# Reading a nanobody interface on a DUF7344 domain, mutation by mutation

The surface covered here is mostly helical, with a run of aromatic residues, several acids, and a few loop residues at the edge. It belongs to a DUF7344 domain-containing protein from Halobacteria, and the binder is a nanobody (VHH). Structures and outcomes alike are computed, not measured; whether any of these designs really binds is unknown.

Target sequence: MTGRLDTGDVNQLFDLLRNPRRRYVLYYLTNHADPVEFDTLASELAAWEANDTGMTATDETVESIRTTLHHIHLPKLADTGVVTVDSESETVELCEIDGLDTFLTDTAEIEWNNQIAADD

Starting nanobody: EVQLVESGGGLVQAGGSLRLFCAASGFTFSSYPMAWLRQAPGKRREWVALIFSDGSTLYADSVKDRFTISRDNAKNTVSLQMNSLKPEDTAIYFCARPGMFSPPLWGQGTQVTVSS

Numbering is sequential along each chain, not a standard antibody scheme.

In the starting model, CDR2 lies against target Y27, Y28, E44 and W112, with binder F52 packed on Y27, Y28 and E44. CDR1 sits by target W48 and N51. In CDR3, binder M100, F101 and S102 all make backbone H-bonds to target D52, while P104 rests on Q115 and I116. Framework residues L37, R45, W47 and W106 cover more of the W112 to I116 stretch. Each variant below is compared with the incumbent, the best design so far.

## 1. P to I at position 104

With P to I at position 104 in CDR3, predicted affinity was higher, and the variant became the incumbent. Both the old proline and the new isoleucine packed on target Q115 and I116, so the contact partners did not change. Isoleucine is a larger, flexible hydrophobic side chain, which may fill the space beside I116 better. Elsewhere, binder W47 lost its packing on target T105 and F52 lost its packing on Y27, so the gain was not a matter of more contacts overall.

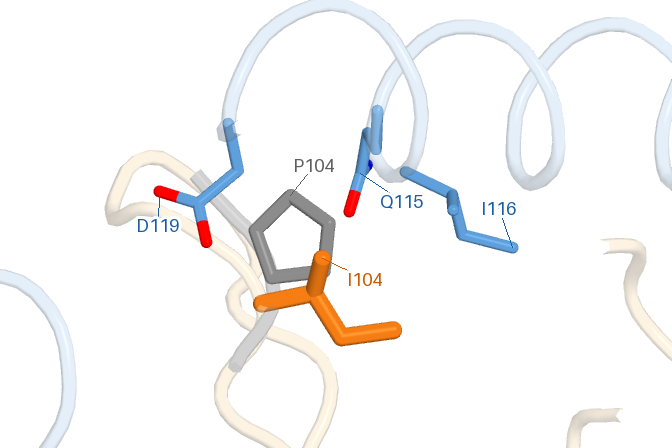
Close-up of P to I at position 104, with the old side chain gray, the new one orange, and target residues Q115, I116 and D119 blue. These views use one predicted model apiece and draw its polar contacts as dashes; the text counts only contacts that most of the models share.

## 2. L to Y at position 50 and S to D at position 56

This variant joined two CDR2 mutations, L to Y at position 50 and S to D at position 56. Predicted affinity was far lower, and the incumbent stayed. Before the change, binder L50 packed on target W112, while S56 packed on Y28 and H-bonded to H32. Afterwards the model settled on no reliable binding arrangement, so there are no new contacts to compare. The pair cannot be separated here, and the old contacts alone do not say which mutation did the harm.

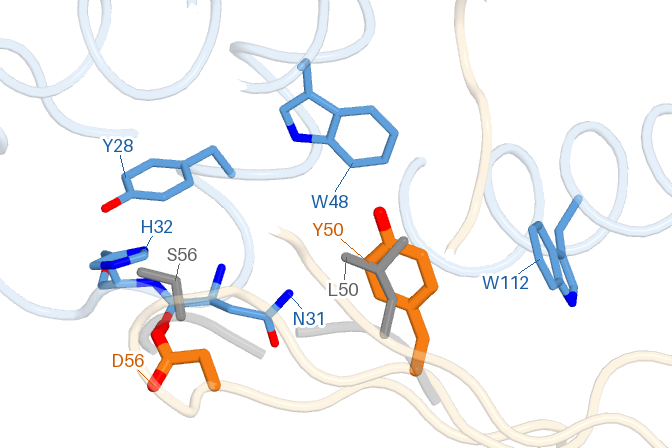
Close-up of L to Y at position 50 and S to D at position 56, with target residues Y28, N31, H32, W48 and W112.

## 3. S to A at position 31 and T to S at position 57

Here S to A at position 31 in CDR1 came with T to S at position 57 in CDR2. Predicted affinity was higher, and this variant replaced the incumbent. Binder S31 had packed on target A47 and N51 and H-bonded to N51. A31 kept the packing, gave up that side-chain H-bond, and gained a backbone-to-backbone H-bond with W48. S57 kept the backbone H-bond to target N31 that T57 had made. One possible reading is that a small, nonpolar residue suits the spot beside A47, but the two mutations were not tested apart. Some H-bonding from binder S53 and D54 to target E44 was lost along the way.

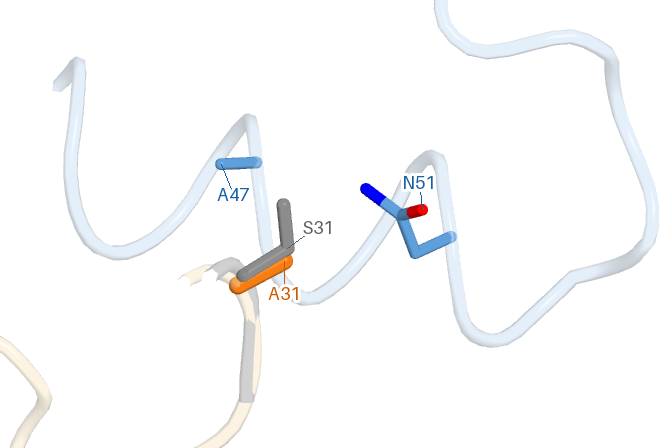
Close-up of S to A at position 31, with target residues A47 and N51.

## 4. F to Y at position 52 and P to V at position 103

The next variant carried F to Y at position 52 in CDR2 and P to V at position 103 in CDR3. Predicted affinity was far lower, so the incumbent was kept. Y52 still packed on target Y28 and added W48, and V103 gained a backbone H-bond to D119, where P103 had made only slight contact. Against that, binder A31 lost its packing on A47 and N51, and Y32 lost its packing on W48. The CDR1 losses fit the direction of the result, but the contacts do not explain its size or show which mutation was responsible.

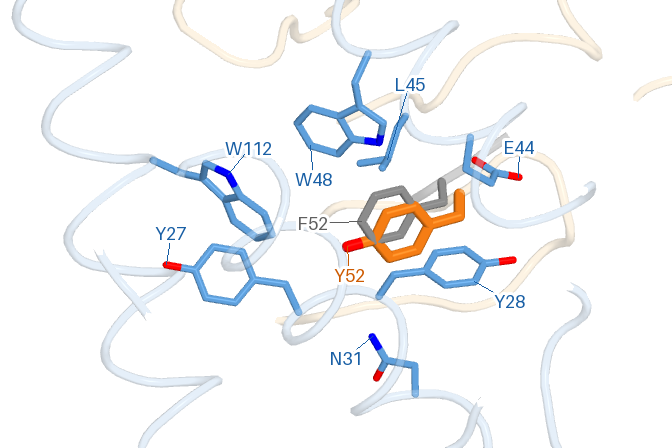
Close-up of F to Y at position 52, with target residues Y27, Y28, N31, E44, L45, W48 and W112.

## 5. F to G at position 52

F to G at position 52, made alone, left predicted affinity far lower, and the incumbent stood. Binder F52 had packed on target Y28. Glycine has no side chain to put there, and the modelled nanobody moved to a different pose in which G52 made only slight contact with T102 and D106. The likely reason is the loss of a large hydrophobic side chain that helped hold CDR2 in place.

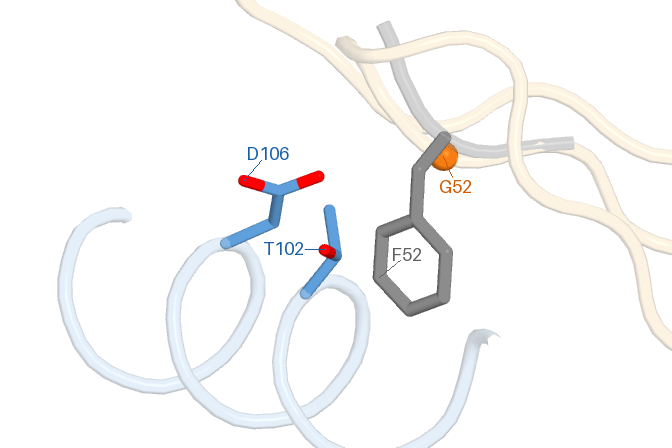
Close-up of F to G at position 52, the old binder laid onto the new pose, with target residues T102 and D106.

## 6. A to V at position 31 and P to R at position 33

Two CDR1 mutations came together, A to V at position 31 and P to R at position 33. Predicted affinity was far lower, and the incumbent was unchanged. V31 still packed on target A47 and N51 but lost the backbone H-bond with W48. R33 still packed on W48, as P33 had. Further off, binder P98 lost its backbone H-bond to W48 and F101 its packing on R21, while Y32 gained an H-bond to D52. A bulkier, charged CDR1 may have disturbed the fit around W48, though this variant cannot divide the blame.

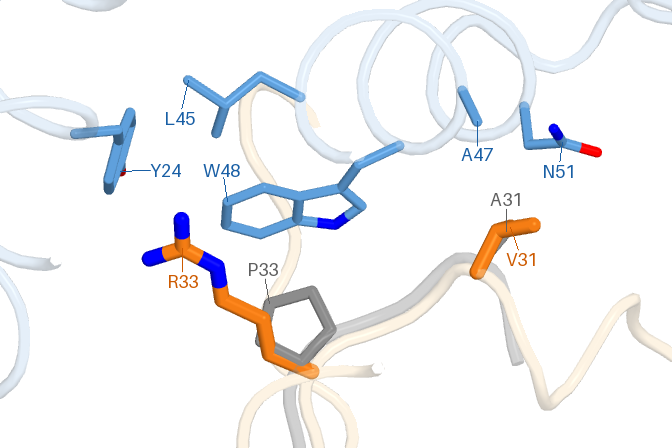
Close-up of A to V at position 31 and P to R at position 33, with target residues Y24, L45, A47, W48 and N51.

## 7. G to Q at position 99 and S to M at position 102

In CDR3, G to Q at position 99 was paired with S to M at position 102. Predicted affinity was far lower, and the incumbent remained. Q99 gained a backbone H-bond to target Q115. S102 had H-bonded to D52 through both its backbone and its side chain; M102 made neither bond and came only loosely near Q115 and D119. Losing those bonds to an acidic residue is a plausible cause, since methionine's side chain is a poor replacement for a hydroxyl. The part played by Q99 is unresolved.

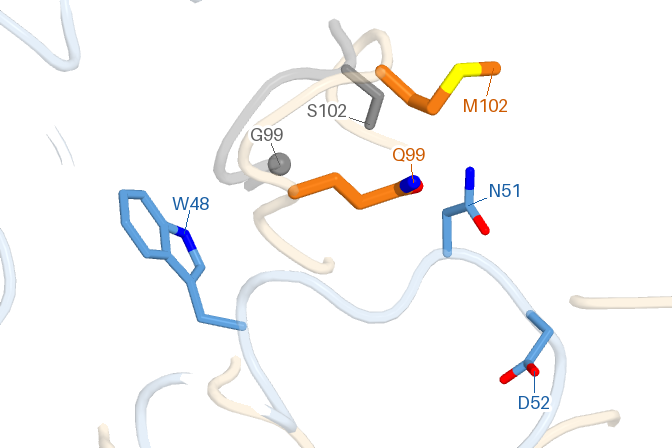
Close-up of G to Q at position 99 and S to M at position 102, with target residues W48, N51 and D52.

## 8. L to F at position 50

L to F at position 50 in CDR2 gave higher predicted affinity, and the variant became the incumbent. Binder L50 had packed on target W112 only; F50 packed on both W112 and Y24. A flat aromatic ring probably suits a spot between two aromatic target residues better than leucine does. Nearby, binder F52 also picked up packing on Y24, and S53 regained its side-chain H-bond to E44.

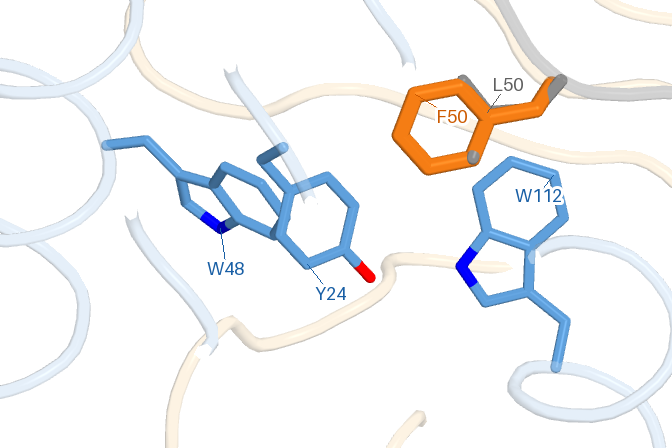
Close-up of L to F at position 50, with target residues Y24, W48 and W112.

## 9. F to K at position 52

With F to K at position 52, predicted affinity was far lower, and the incumbent held. In the incumbent, binder F52 packed on target Y24, Y27, Y28 and E44. With lysine there, the model gave no trustworthy pose, so any new contacts are unknown. A charged side chain is probably a poor substitute among three tyrosines, and having the acidic E44 close by did not rescue it.

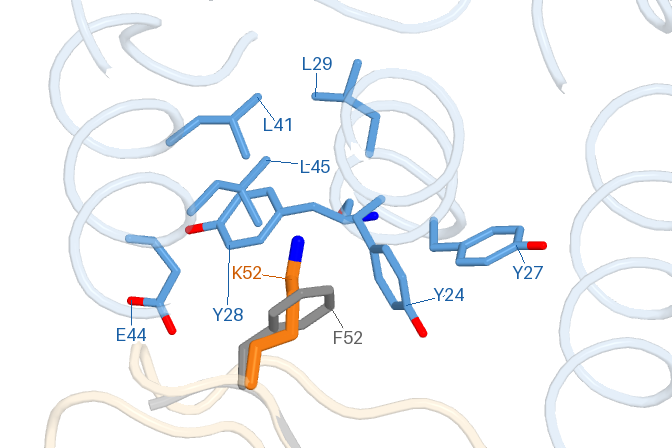
Close-up of F to K at position 52, laid onto the earlier design's pose, with target residues Y24, Y27, Y28, L29, L41, E44 and L45.

## 10. T to D at position 28 and F to R at position 101

This variant combined T to D at position 28 in CDR1 with F to R at position 101 in CDR3. Predicted affinity was about the same, and the incumbent was kept. Position 28 made only slight contact with target N51 before and after. F101 had packed on P20, R21, E49 and T53; R101 replaced that with a salt bridge to E49, at the cost of sitting near the like-charged R21. The backbone H-bond to D52 survived. The salt bridge may have offset the lost packing, although D28 was also present.

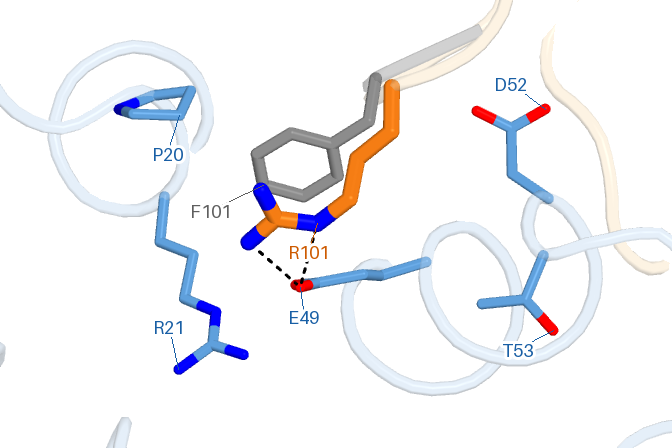
Close-up of F to R at position 101, with target residues P20, R21, E49, D52 and T53.

## 11. F to Y at position 50

F to Y at position 50 left predicted affinity roughly level, and the incumbent stayed. Y50 kept the packing on target W112 but lost the contact with Y24. Elsewhere, binder T28 gained an H-bond to N51 and S56 one to Y28, while F101 lost its packing on T53. Tyrosine keeps the aromatic ring, which may be why so little changed.

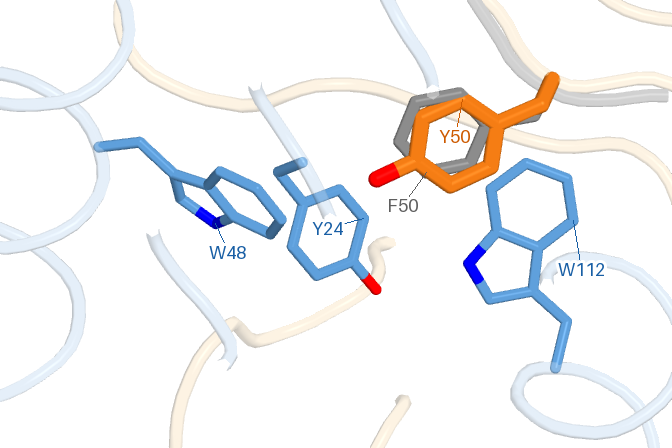
Close-up of F to Y at position 50, with target residues Y24, W48 and W112.

## 12. A to N at position 31 and F to L at position 50

Next came A to N at position 31 together with F to L at position 50. Predicted affinity was far lower, and the incumbent was retained. N31 still packed on target A47 and N51 but lost the backbone H-bond with W48. L50 kept W112 and lost Y24. Going from L to F at position 50 had earlier brought only a moderate gain, so undoing it seems too small to account for this drop. That points to N31 as a contributor, perhaps because a larger polar side chain fits poorly beside A47.

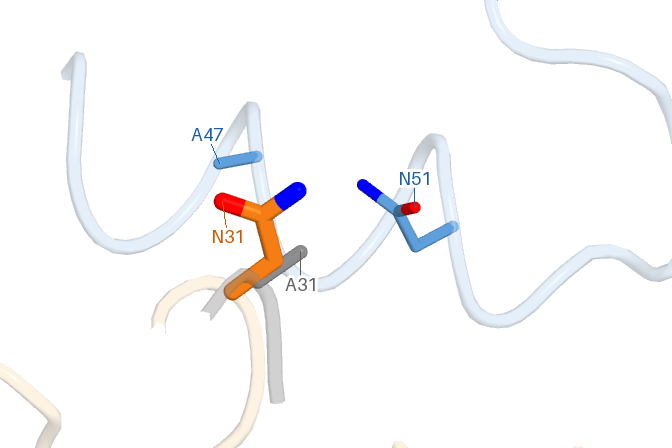
Close-up of A to N at position 31, with target residues A47 and N51.

## 13. L to T at position 58 and F to V at position 101

L to T at position 58 in CDR2 was joined by F to V at position 101 in CDR3. Predicted affinity was far lower, so the incumbent did not change. Binder L58 had packed on target Y27 and W112; T58 packed on and H-bonded to N31 instead. V101 kept the backbone H-bond to D52 but lost all of F101's packing. Both mutations removed hydrophobic contact, which probably mattered, but their shares are unknown.

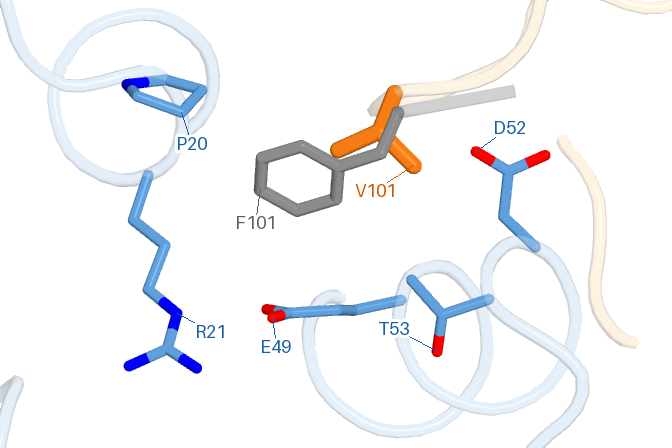
Close-up of F to V at position 101, with target residues P20, R21, E49, D52 and T53.

## 14. S to R at position 102

S to R at position 102 brought no real change in predicted affinity, and the incumbent stayed. The backbone H-bond to target D52 was kept. The S102 side chain had H-bonded to D52 as well; the arginine side chain H-bonded to the backbone of D52 and packed on that residue. Keeping the link to D52 probably explains the tolerance.

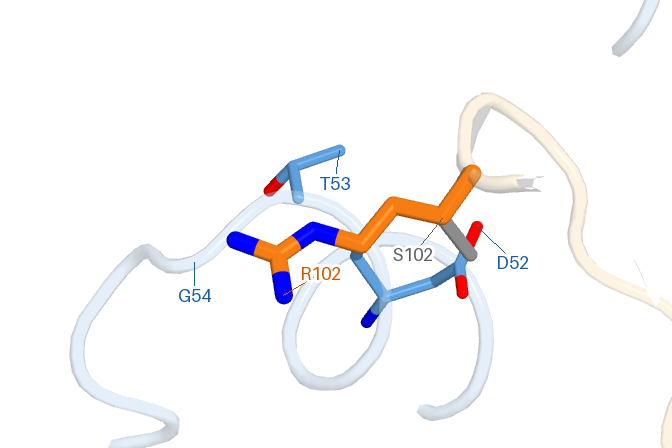
Close-up of S to R at position 102, with target residues D52, T53 and G54.

## 15. F to L at position 52

With F to L at position 52, predicted affinity was lower, though not drastically, and the incumbent was kept. L52 still packed on target Y24, Y27 and Y28 but lost E44. Binder S53 lost both its H-bonds to E44, and F50 lost its packing on Y24. Leucine is hydrophobic but not aromatic, so it may replace phenylalanine only in part.

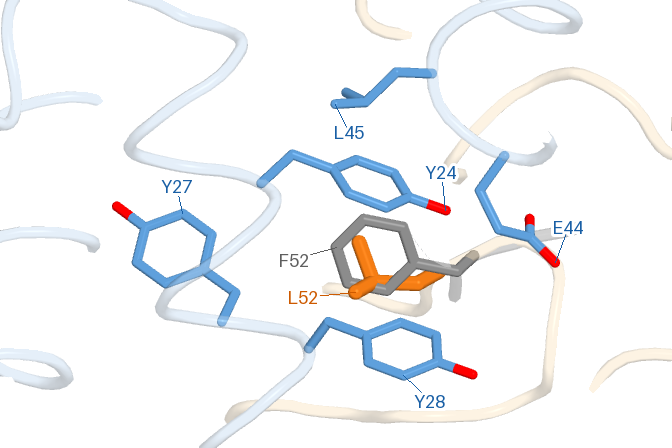
Close-up of F to L at position 52, with target residues Y24, Y27, Y28, E44 and L45.

## 16. F to Q at position 50

F to Q at position 50 made predicted affinity lower, and the incumbent stood. Q50 packed on target W112 and H-bonded to it, but lost Y24. Binder F52 also lost its packing on Y24, and S56 its packing on Y28. The new H-bond apparently did not make up for the missing aromatic ring.

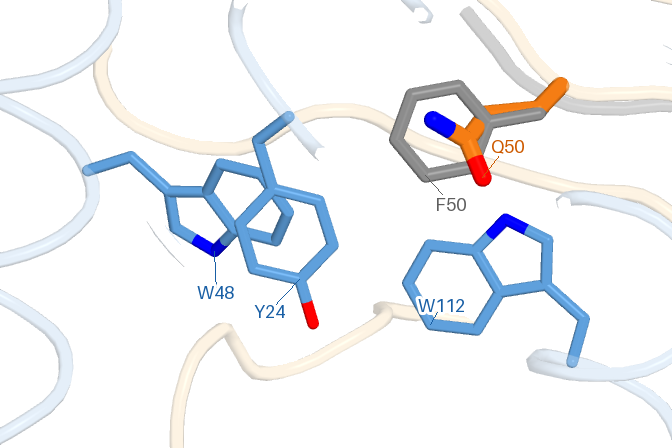
Close-up of F to Q at position 50, with target residues Y24, W48 and W112.

## 17. P to R at position 33

P to R at position 33, now made alone, left predicted affinity far lower, and the incumbent was unchanged. Binder P33 had packed on target W48; with arginine, no dependable pose emerged. A long, charged side chain is probably hard to fit where a compact proline met the tryptophan. This also shows that R33 can be damaging without V31, its partner earlier.

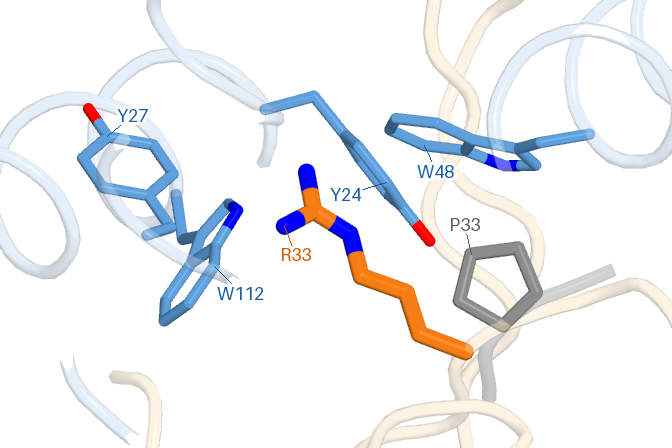
Close-up of P to R at position 33, with target residues Y24, Y27, W48 and W112.

## 18. F to L at position 101

F to L at position 101 left predicted affinity about where it was, and the incumbent was kept. L101 held the backbone H-bond to target D52 and the packing on T53, but lost P20, R21 and E49. The retained contacts may be enough, with an aromatic ring not strictly needed here.

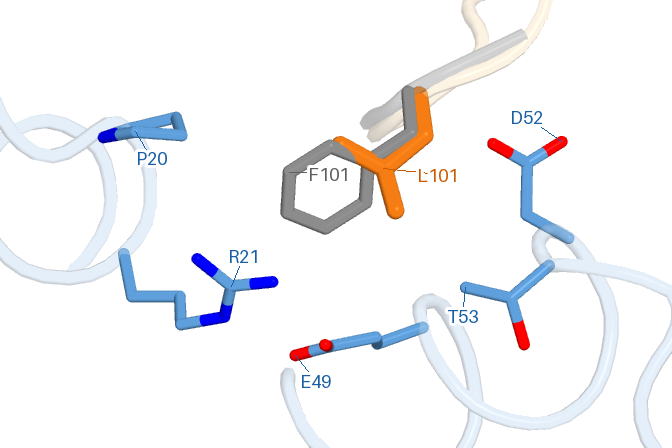
Close-up of F to L at position 101, with target residues P20, R21, E49, D52 and T53.

## The best design and what this target wants

The overall best was the variant that introduced F50. It differs from the start by I104, A31, S57 and F50, and its predicted affinity is far higher than the starting design's.

Final nanobody: EVQLVESGGGLVQAGGSLRLFCAASGFTFSAYPMAWLRQAPGKRREWVAFIFSDGSSLYADSVKDRFTISRDNAKNTVSLQMNSLKPEDTAIYFCARPGMFSPILWGQGTQVTVSS

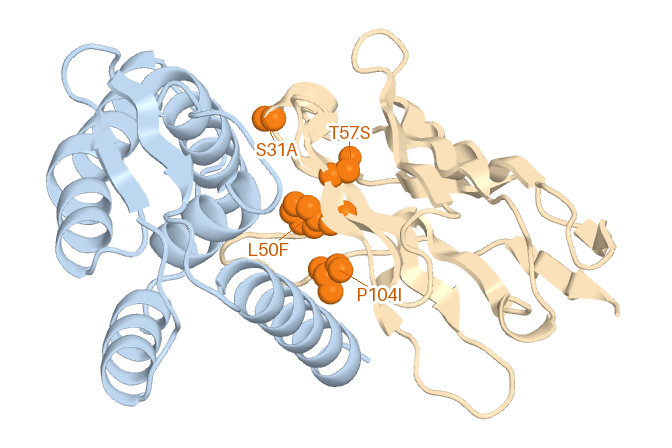
The whole final complex, target pale blue and binder pale orange, with the side chains that differ from the start as orange spheres.

The predictions favor a hydrophobic, aromatic CDR2 against target Y24, Y27, Y28 and W112. Position 52 wants phenylalanine: leucine was a partial substitute, glycine and lysine were very costly, and tyrosine failed in company with V103. Position 50 wants an aromatic ring, F or Y, over leucine or glutamine. L58 looks worth keeping, though its replacement was tested only alongside V101.

In CDR1, position 33 favors compact proline against W48, and arginine should be avoided. Position 31 appears to favor small alanine beside A47 and N51, with the doubt that every mutation there came with another.

In CDR3, position 104 favors isoleucine over proline against Q115 and I116. Position 102 should keep its H-bonds to D52, which serine and arginine both did; methionine, tested with Q99, did not. Position 101 is more forgiving: leucine was tolerated, as was arginine alongside D28, while valine appeared only in a poor pair. M100 and Y32 also make contacts in the final model, but neither was varied, so their importance remains untested.